Redesigning a nanobody against an Aquimarina YhcH/YjgK/YiaL family protein

The target is a YhcH/YjgK/YiaL family protein from Aquimarina: MIIDTLDNANFYKTLSANIETAINYLKSTDLQSLELGKHEIDGNKVFALLLNYETQNEFKDKWEAHRKYLDIHYIIEGNERIAVANILDMNPITEYEKNEDFQLFKGKGAKLYLRKNDFIILGPNDVHQPGICFDDAVSEVRKIVIKAMI

The starting nanobody, numbered sequentially along its chain, is: QVQLVESGGGSVQAGGSLRLSCAASGKTFRIYVMGWFRQAPGKEREGVAALRRLTGYTYYADSVKGRFTVSLDNAKNTVYLQMNSLKPEDTALYYCAARSNPFGGILGPEDYNYWGQGTQVTVSA

Here is the predicted structure of the unmutated complex.
């Protein structure tokens, strides 16, 4: 797991070619004018999901992890908490679903704050629950999630 | 701020087919999951099929796998449930549901914040 601001993102480009592609996209794209939905960046290797959603209260049993893709979450507008834990400390609820690249977990973890211009990189061992509100107050978040193939 | 309207219910003989439709209106850009639930008399509401809008991934209850197909027409904001090889135990009130949160699981009714009125499906022996 890596949490940082976009200004520092160049330090992480050497992690993989697909992460470098993702960081270059974040830095070179007018994210404010980008349409909601899926955007292809490099075929199925790197793609983006532009999201606009409301934050919600944390659930104990709605944590997720992925095996095929890394998640890069970048906050364009708004604020949220993201809960994160190591997969070794989490209890799987479902089997891994290969077609969705998805598995559900229950457990506890650290709550991290994501504000405008913050990003988080989540690997296969980073079980997470994004979109958690502050002080039980629902708010709007505009976020891009870049999926980078491992 | 999202409205869901189901259609296509009715009566059919066992082995027959029906196609349900659910049209979404209002702030549909906030919908990330669309799904179908059903409730038979005296039973709890159960998840039948669902679809993640942005990726197209589908999920099915074990009792309907291979018989039912969920699909989405994004241009019309309409989700469909094609029900083939219908059995008497498929008799239920079928609800369309939608979720404005892109994260988490897909077949729990507690995860959905928009619901239609339901459409009756009756399968006779």
């Amino acid at each position: 797991m890596i949490i940082d601001t976009l200004d520092n993102a160049n330090f992480y480009k050497t992690l993989s070619a697909n992460i470098e592609t993702a960081i270059n996209y974040l830095k070179s794209t007018d994210l404010q004018s980008l349409e909601l939905g899926k955007h292809e960046i490099d075929g199925n290797k790197v793609f983006a999901l532009l999201l606009n959603y409301e934050t919600q209260n944390e659930f104990k049993d709605k944590w997720e992890a992925h095996r095929k893709y890394l998640d890069i979450h970048y906050i364009i507008e708004g604020n949220e908490r993201i809960a994160v834990a190591n997969i070794l400390d989490m209890n799987p609820i479902t089997e891994y679903e290969k077609n969705e690249d998805f598995q559900l977990f229950k457990g506890k973890g650290a709550k991290l704050y994501l504000r405008k211009n913050d990003f988080i990189i989540l690997g296969p061992n980073d079980v997470h629950q994004p979109g958690i509100c502050f002080d039980d107050a629902v708010s709007e978040v505009r976020k891009i999630v870049i999926k980078a193939m491992i | 701020q999202v409205q869901l309207v189901e259609s296509g219910g009715g009566s059919v003989q066992a082995g027959g087919s029906l196609r349900l439709s659910c049209a979404a209106s209002g702030k549909t850009f906030r919908i990330y999951v669309m799904g179908w639930f059903r409730q038979a008399p005296g039973k709890e509401r159960e998840g039948v099929a669902a679809l993640r809008r942005l990726t197209g991934y589908t999920y099915y209850a074990d009792s309907v796998k291979g018989r039912f197909t969920v699909s989405l027409d994004n241009a019309k904001n309409t989700v469909y449930l094609q029900m083939n090889s219908l059995k008497p135990e498929d008799t239920a009130l079928y609800y369309c549901a939608a979720r404005s949160n892109p994260f988490g699981g897909i077949l729990g009714p507690e995860d959905y914040n928009y619901w239609g009125q339901g459409t009756q499906v009756t399968v006779s022996a």

All structures and binding outcomes here are computed predictions, and none has been checked by experiment.

Introducing Arg52Gln and Gly104Leu into the binder decreases its predicted affinity. In CDR2, Arg52 forms a salt bridge with the target's helical Glu100, whereas the neutral glutamine finds no lasting partner, although the binder's Thr55 picks up a hydrogen bond to that glutamate. In CDR3, leucine gives up Gly104's backbone hydrogen bond to the target's Glu64 and only grazes the target's Leu104. Either loss could be responsible.

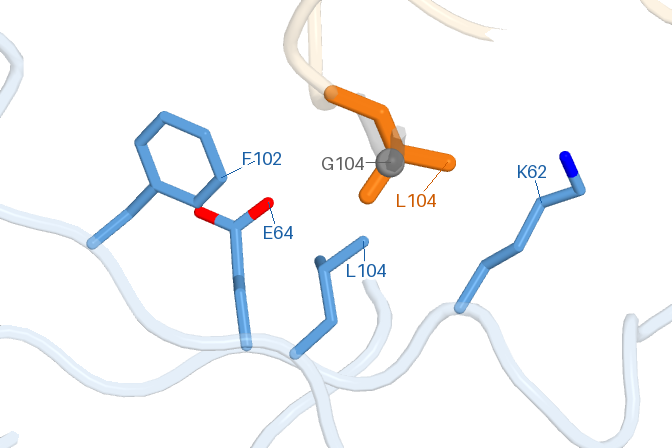
Gly104Leu near the target's Lys62, Glu64, Phe102 and Leu104, with old side chains in gray, new ones in orange and target residues in blue. These views use one predicted model apiece and draw its polar contacts as dashes; the discussion ignores those that don't recur across predictions.

With Asn101His and Glu110Asp, both in CDR3, the modelled grip on the target tightens. Histidine keeps the asparagine's hydrogen bond to the target's Gln56, and the shorter Asp110 forms a salt bridge with the target's Lys62, which the glutamate only brushed. The binder's Tyr59 also gains a hydrogen bond to the target's Glu100, and its Phe103 reaches the target's His73. Both swaps are carried forward into the working design.

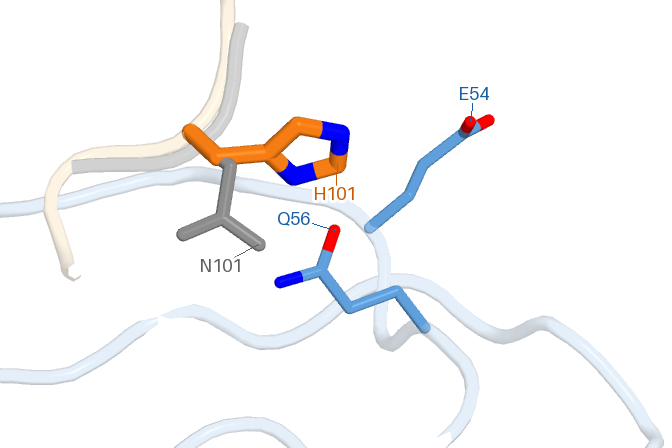
Asn101His beside the target's Glu54 and Gln56.

Following Tyr32Val and Tyr57Arg, the target is predicted to be bound far worse than by the working design. Tyr32 in CDR1 normally rests on the target's Leu51 and hydrogen-bonds to the backbone of Asn52, while Tyr57 in CDR2 lies along the target's Asn99 and Glu100. The variant cannot be placed reliably, so its contacts are unknown, but losing both rings plausibly removes support from separate patches at once.

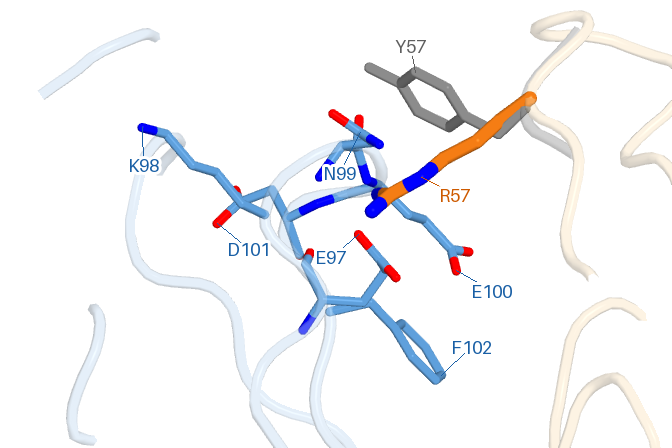
Tyr57Arg, overlaid on the earlier design's pose, beside target residues Glu97 through Phe102.

The Phe103Asn and Gly104Val changes are expected to hurt binding. Phe103 sits among the target's Leu51, Tyr53, His73 and Pro130, a largely nonpolar cluster well suited to an aromatic ring. The small, polar asparagine makes only glancing contacts. Valine does meet the target's Glu64, Phe102 and Leu104, but without the glycine's backbone hydrogen bond.

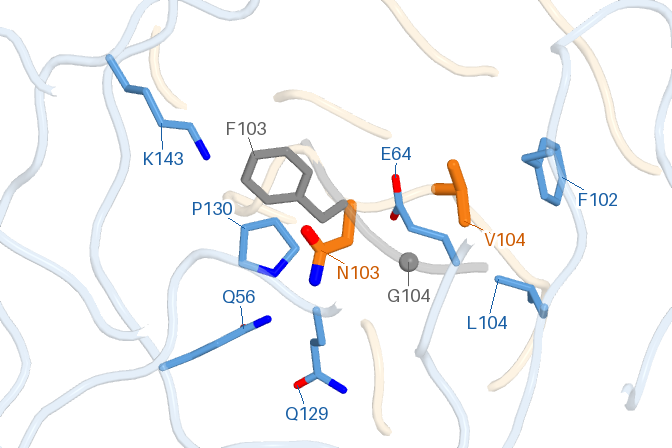
Phe103Asn and Gly104Val among target residues including Gln56, Glu64, Phe102, Leu104 and Pro130.

Putting Arg30Tyr and Gly105Ser into the binder lowers its computed affinity. In CDR1, tyrosine trades a salt bridge with the target's Glu140 for hydrogen bonds to Glu140 and Asn52. In CDR3, serine settles against the target's Leu104, which glycine hardly reached, and the binder's Asp110 loses its salt bridge. With gains alongside losses, the contacts offer no clear cause.

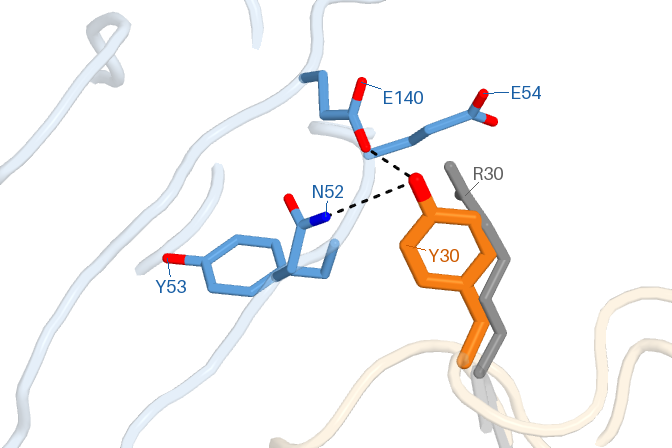
Arg30Tyr near the target's Asn52, Tyr53, Glu54 and Glu140.

The predicted grip of the Phe103Trp and Asp111Tyr variant loosens. Tryptophan keeps the phenylalanine's partners, reaches the target's Val145 and hydrogen-bonds to its Tyr53, but the binder's neighboring Pro102 comes off the target's Leu51. Tyr111 leans on the target's Lys62 without pairing with its charge, and Asp110 lets go too. Leaving that lysine without a salt bridge may outweigh anything the larger ring adds.

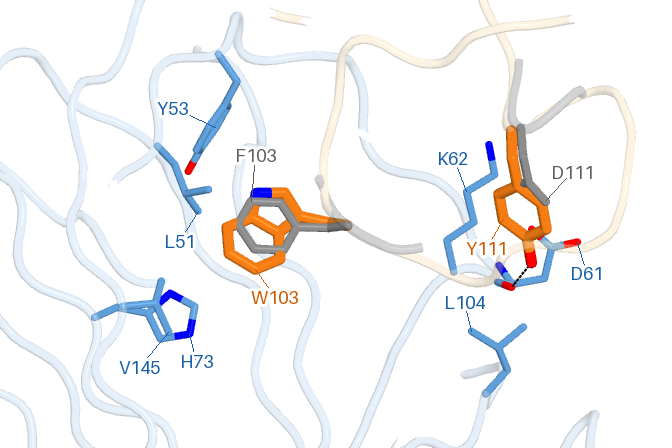
Phe103Trp and Asp111Tyr with target residues including Leu51, Tyr53, Lys62, His73 and Val145.

After Tyr57Arg and His101Glu, the target is expected to be held far more weakly than by the working design. Arg57 touches the target's Glu100 but forms no salt bridge, and the tyrosine's hydrogen bond to the Asn99 backbone is gone. Glu101 stays against the target's Gln56 without histidine's hydrogen bond, bringing negative charge to an already acidic surface. The binder's Tyr59 and Asp110 lose polar contacts as well.

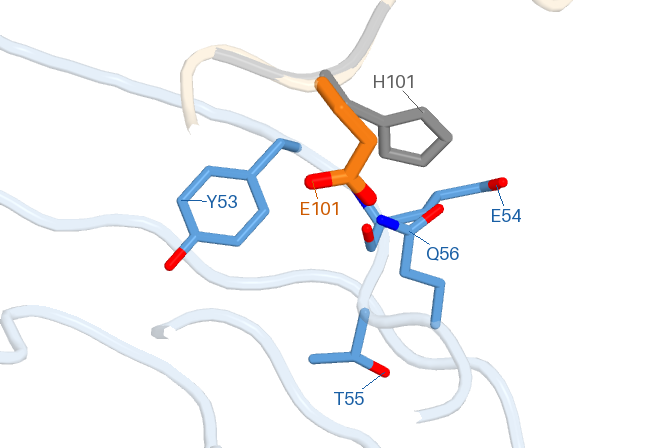
His101Glu beside the target's Tyr53, Glu54, Thr55 and Gln56.

The Tyr32Ala and Tyr59Gly changes harm predicted binding. Alanine is too short to replace Tyr32 against the target's Leu51 and Asn52, and glycine in CDR2 abandons Tyr59's hold on the target's Glu100. Contacts shift elsewhere too: the binder's Pro102 leaves the target's Tyr53, while Asp110 and Asp111 come up against the target's Phe59.

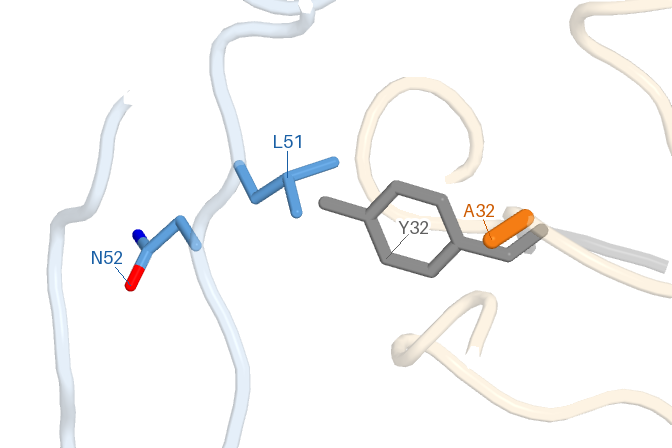
Tyr32Ala next to the target's Leu51 and Asn52.

Introducing Arg30Ser and Tyr59Gly leaves the modelled affinity about the same, and the working design is kept. Neither new residue holds on to the target, so the links to its Glu140 and Glu100 from these positions vanish, along with Asp110's salt bridge. These contacts appear dispensable, which suggests that Tyr32Ala was the costlier swap in the previous design.

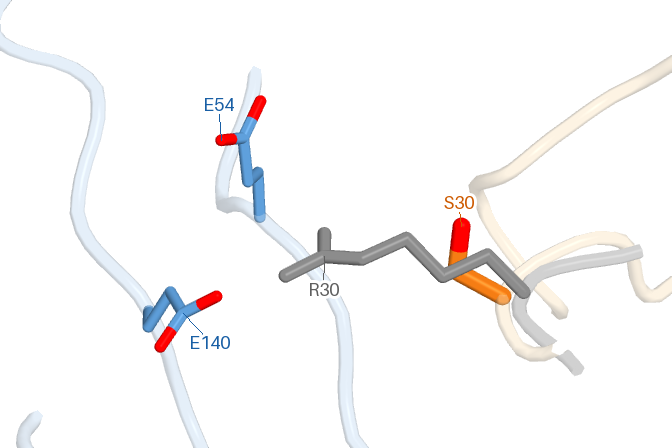
Arg30Ser near the target's Glu54 and Glu140.

With Leu54Glu and Phe103Asp, the computed grip loosens sharply. Leu54 in CDR2 normally covers the target's Gly37 and Leu49, and Phe103 fills the cluster around the target's Leu51 and Tyr53. No dependable binding arrangement emerges for the variant. Both swaps put a carboxylate where a greasy side chain sat, and burying charge without a partner is a likely penalty.

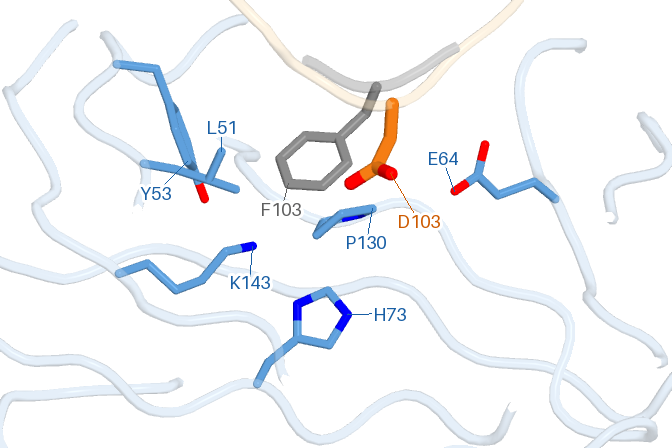
Phe103Asp with the target's Leu51, Tyr53, Glu64, His73, Pro130 and Lys143.

Following Arg30Lys and His101Phe, the target is predicted to be bound better than by the working design. Lysine preserves the salt bridge with the target's Glu140. Phenylalanine cannot hydrogen-bond to the target's Gln56, but it stays against that residue and extends to Tyr53 and Gly131. The broader nonpolar contact is a plausible source of the gain, which comes despite Asp110 losing its salt bridge. Both swaps join the working design.

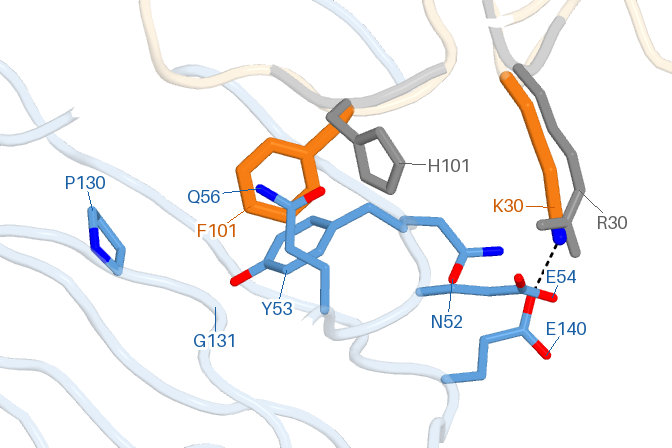
His101Phe and Arg30Lys with target residues including Tyr53, Gln56, Gly131 and Glu140.

The Phe101Leu and Gly104Asp changes are expected to hurt binding badly. Leucine still meets the target's Tyr53 and Gln56 but falls short of Gly131. Asp104 keeps the backbone hydrogen bond to the target's Glu64, yet sets its own negative charge beside that glutamate. The binder's Phe103 slips off the target's Leu51 and His73, and its Leu54 off Leu49. New polar contacts from the binder's Lys30 and Asn113 apparently do not compensate.

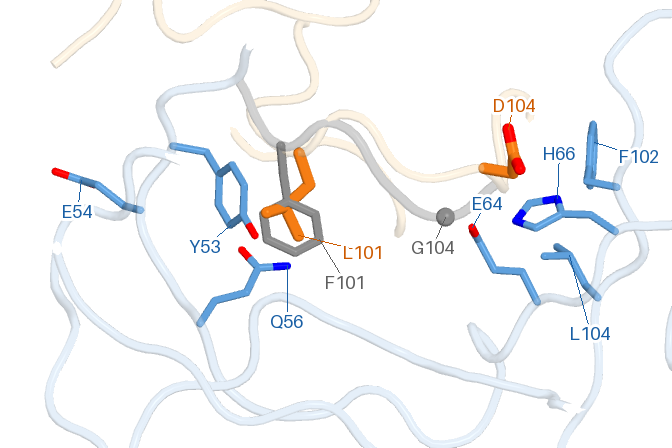
Phe101Leu and Gly104Asp with target residues including Tyr53, Gln56, Glu64 and Phe102.

Bringing Arg52Glu and Gly105Tyr into the binder reduces its predicted affinity. Reversing the charge at position 52 ends the salt bridge with the target's Glu100, and the binder's Tyr57 loses some contact with Asn99. Tyr105 does lie against the target's Leu104. As with glutamine earlier, replacing Arg52 accompanies a decline, which suggests that this helix favors a positive partner.

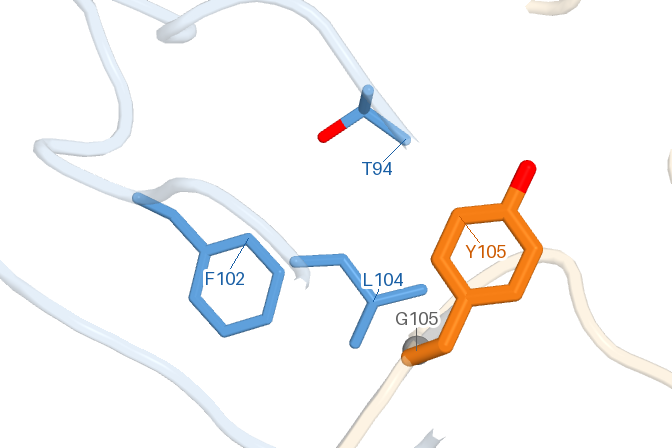
Gly105Tyr near the target's Thr94, Phe102 and Leu104.

The modelled grip of the Ser100Arg and Leu107Thr variant tightens. Both positions lie in CDR3, where arginine, like serine, only skims the target's Tyr53, and neither residue at 107 makes lasting contact. The binder's Lys30 newly rests against the target's Asn52, but the contacts do little to explain the gain. Both swaps enter the working design.

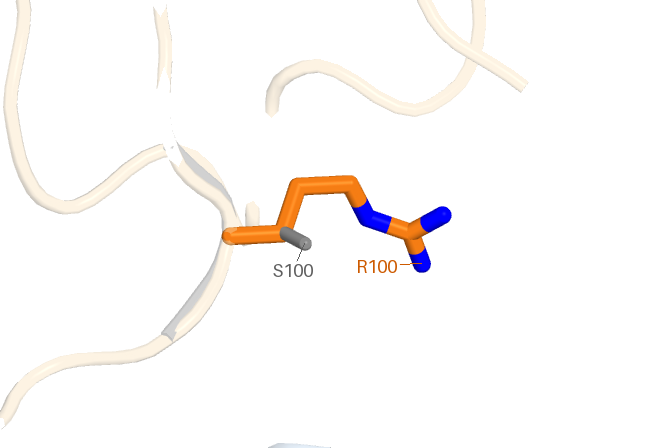
Ser100Arg, with no target residue close enough to be drawn.

After Lys30Arg and Arg100Ser, the target is expected to be bound about as well as by the working design, which stays unchanged. Arg30 keeps the salt bridge to the target's Glu140, adds one to Glu54 and hydrogen-bonds to Asn52, while position 100 remains marginal. This hints that Thr107 mattered in the previous design, although the extra bonds from Arg30 could be masking a loss at 100.

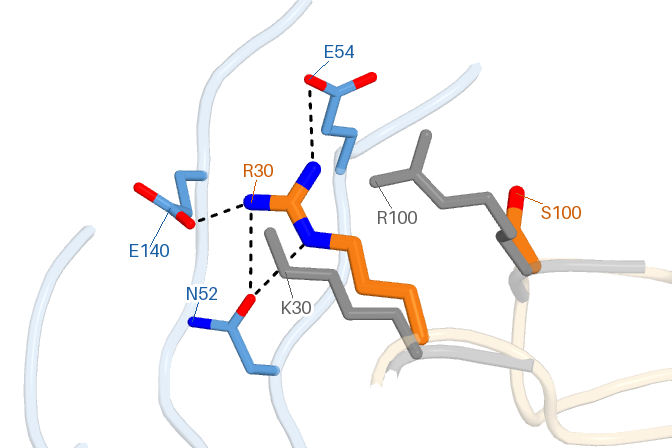
Lys30Arg and Arg100Ser, with the target's Asn52, Glu54 and Glu140.

The Phe101Trp and Asp111Glu changes weaken computed binding. Glutamate retains the salt bridge with the target's Lys62. Tryptophan meets the target's Tyr53 and Gln56 but misses Gly131, and the binder's Phe103 loses touch with the target's His73 and Val145. The bulkier ring may be nudging CDR3 out of its seat.

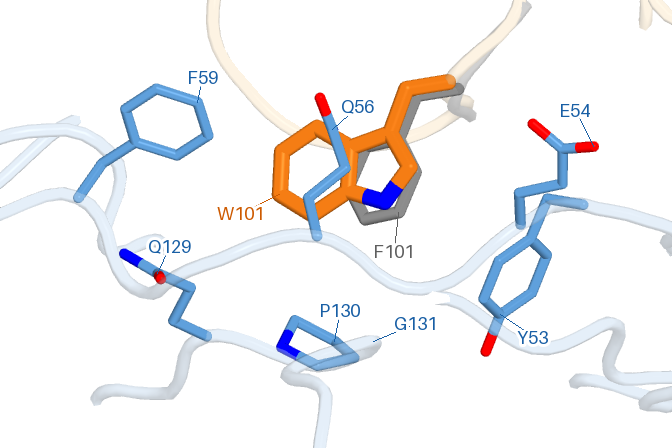
Phe101Trp among target residues including Tyr53, Gln56, Pro130 and Gly131.

Introducing Lys30Tyr and Gly104Phe greatly decreases the predicted affinity. Tyrosine leaves the target's Asn52 and Glu140 for Leu36, which the binder's Phe29 no longer covers. Phe104 keeps the backbone hydrogen bond to the target's Glu64 and reaches its Phe59 and Lys62, but the binder's Phe103 comes away from Val145. Every replacement of Gly104 has appeared in a weaker design, perhaps because the loop needs glycine's small size or flexibility.

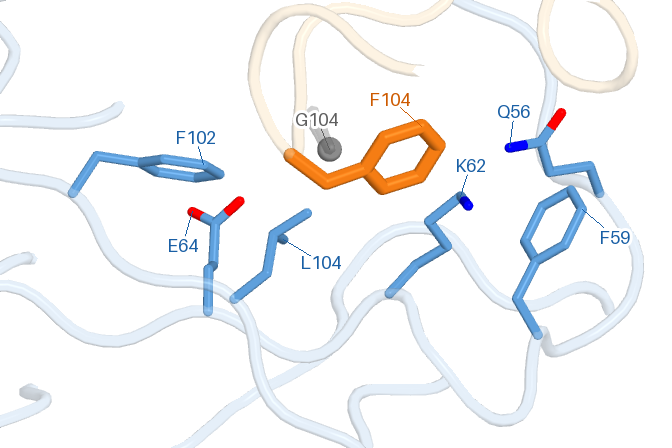
Gly104Phe with target residues including Phe59, Lys62, Glu64 and Leu104.

With Phe101Leu and Asp110Arg, the expected grip becomes much looser. Asp110 sits near the like-charged Asp61 of the target and has a backbone hydrogen bond to its Lys62. Arginine turns that repulsion into a salt bridge but loses the hydrogen bond. Leucine again misses the target's Gly131, and the binder's Phe103 leaves Val145. Both designs with Leu101 fall far behind, which points toward the lost ring without isolating it.

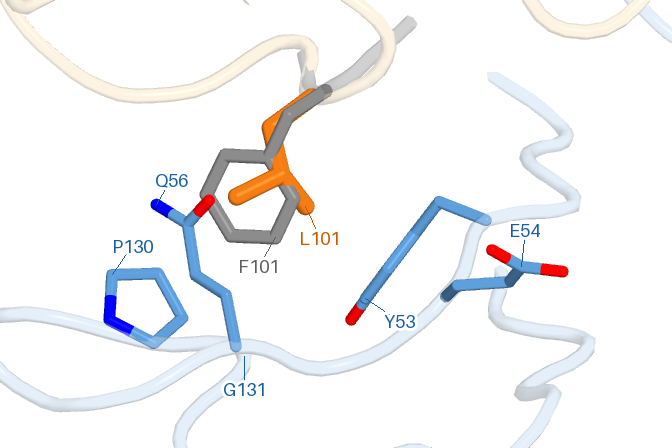
Phe101Leu beside the target's Tyr53, Glu54, Gln56, Pro130 and Gly131.

The best design overall carries Arg30Lys, Ser100Arg, Asn101Phe, Leu107Thr and Glu110Asp. It has a confidently modelled interface and is predicted to bind far better than the starting nanobody. Its sequence is: QVQLVESGGGSVQAGGSLRLSCAASGKTFKIYVMGWFRQAPGKEREGVAALRRLTGYTYYADSVKGRFTVSLDNAKNTVYLQMNSLKPEDTALYYCAARRFPFGGITGPDDYNYWGQGTQVTVSA

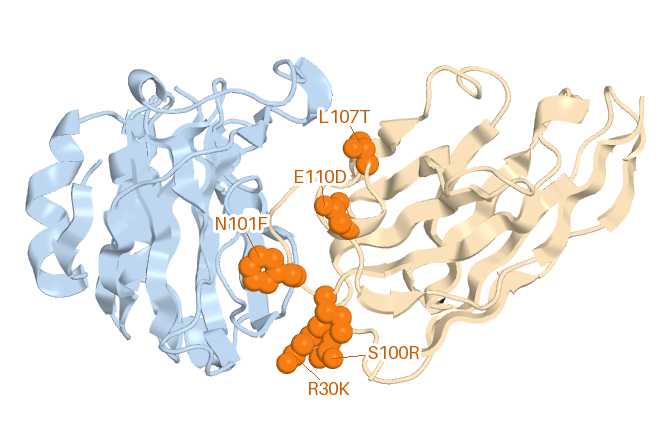
The final complex, with the target in pale blue, the binder in pale orange and the side chains that differ from the start as orange spheres.

Because the swaps came in pairs, lessons about single positions are inferences. The predictions favor a nonpolar CDR3 core, with Phe101 against the target's Tyr53, Gln56 and Gly131, Pro102 on Leu51 and Tyr53, and Phe103 among Leu51, Tyr53, His73, Pro130 and Val145. Glycine is preferred at 104, where the backbone meets the target's Glu64. Around that core, they favor keeping the binder's Phe29 and Leu54 on nonpolar patches, Tyr32 on the target's Leu51 and Asn52, and Tyr57 along its Asn99 and Glu100.

Among charges, the predictions favor Arg52 opposite the target's Glu100 and an acidic residue at 111 opposite its Lys62. Lysine or arginine suits position 30, although that salt bridge, like the contacts of Tyr59, appears optional. They argue against acids at binder positions 52, 54, 101, 103 and 104, leucine at 101, tryptophan at 101 or 103, tyrosine at 30, and arginine at 57 or 110. An added contact seems to be worth little if it unseats the phenylalanines of CDR3.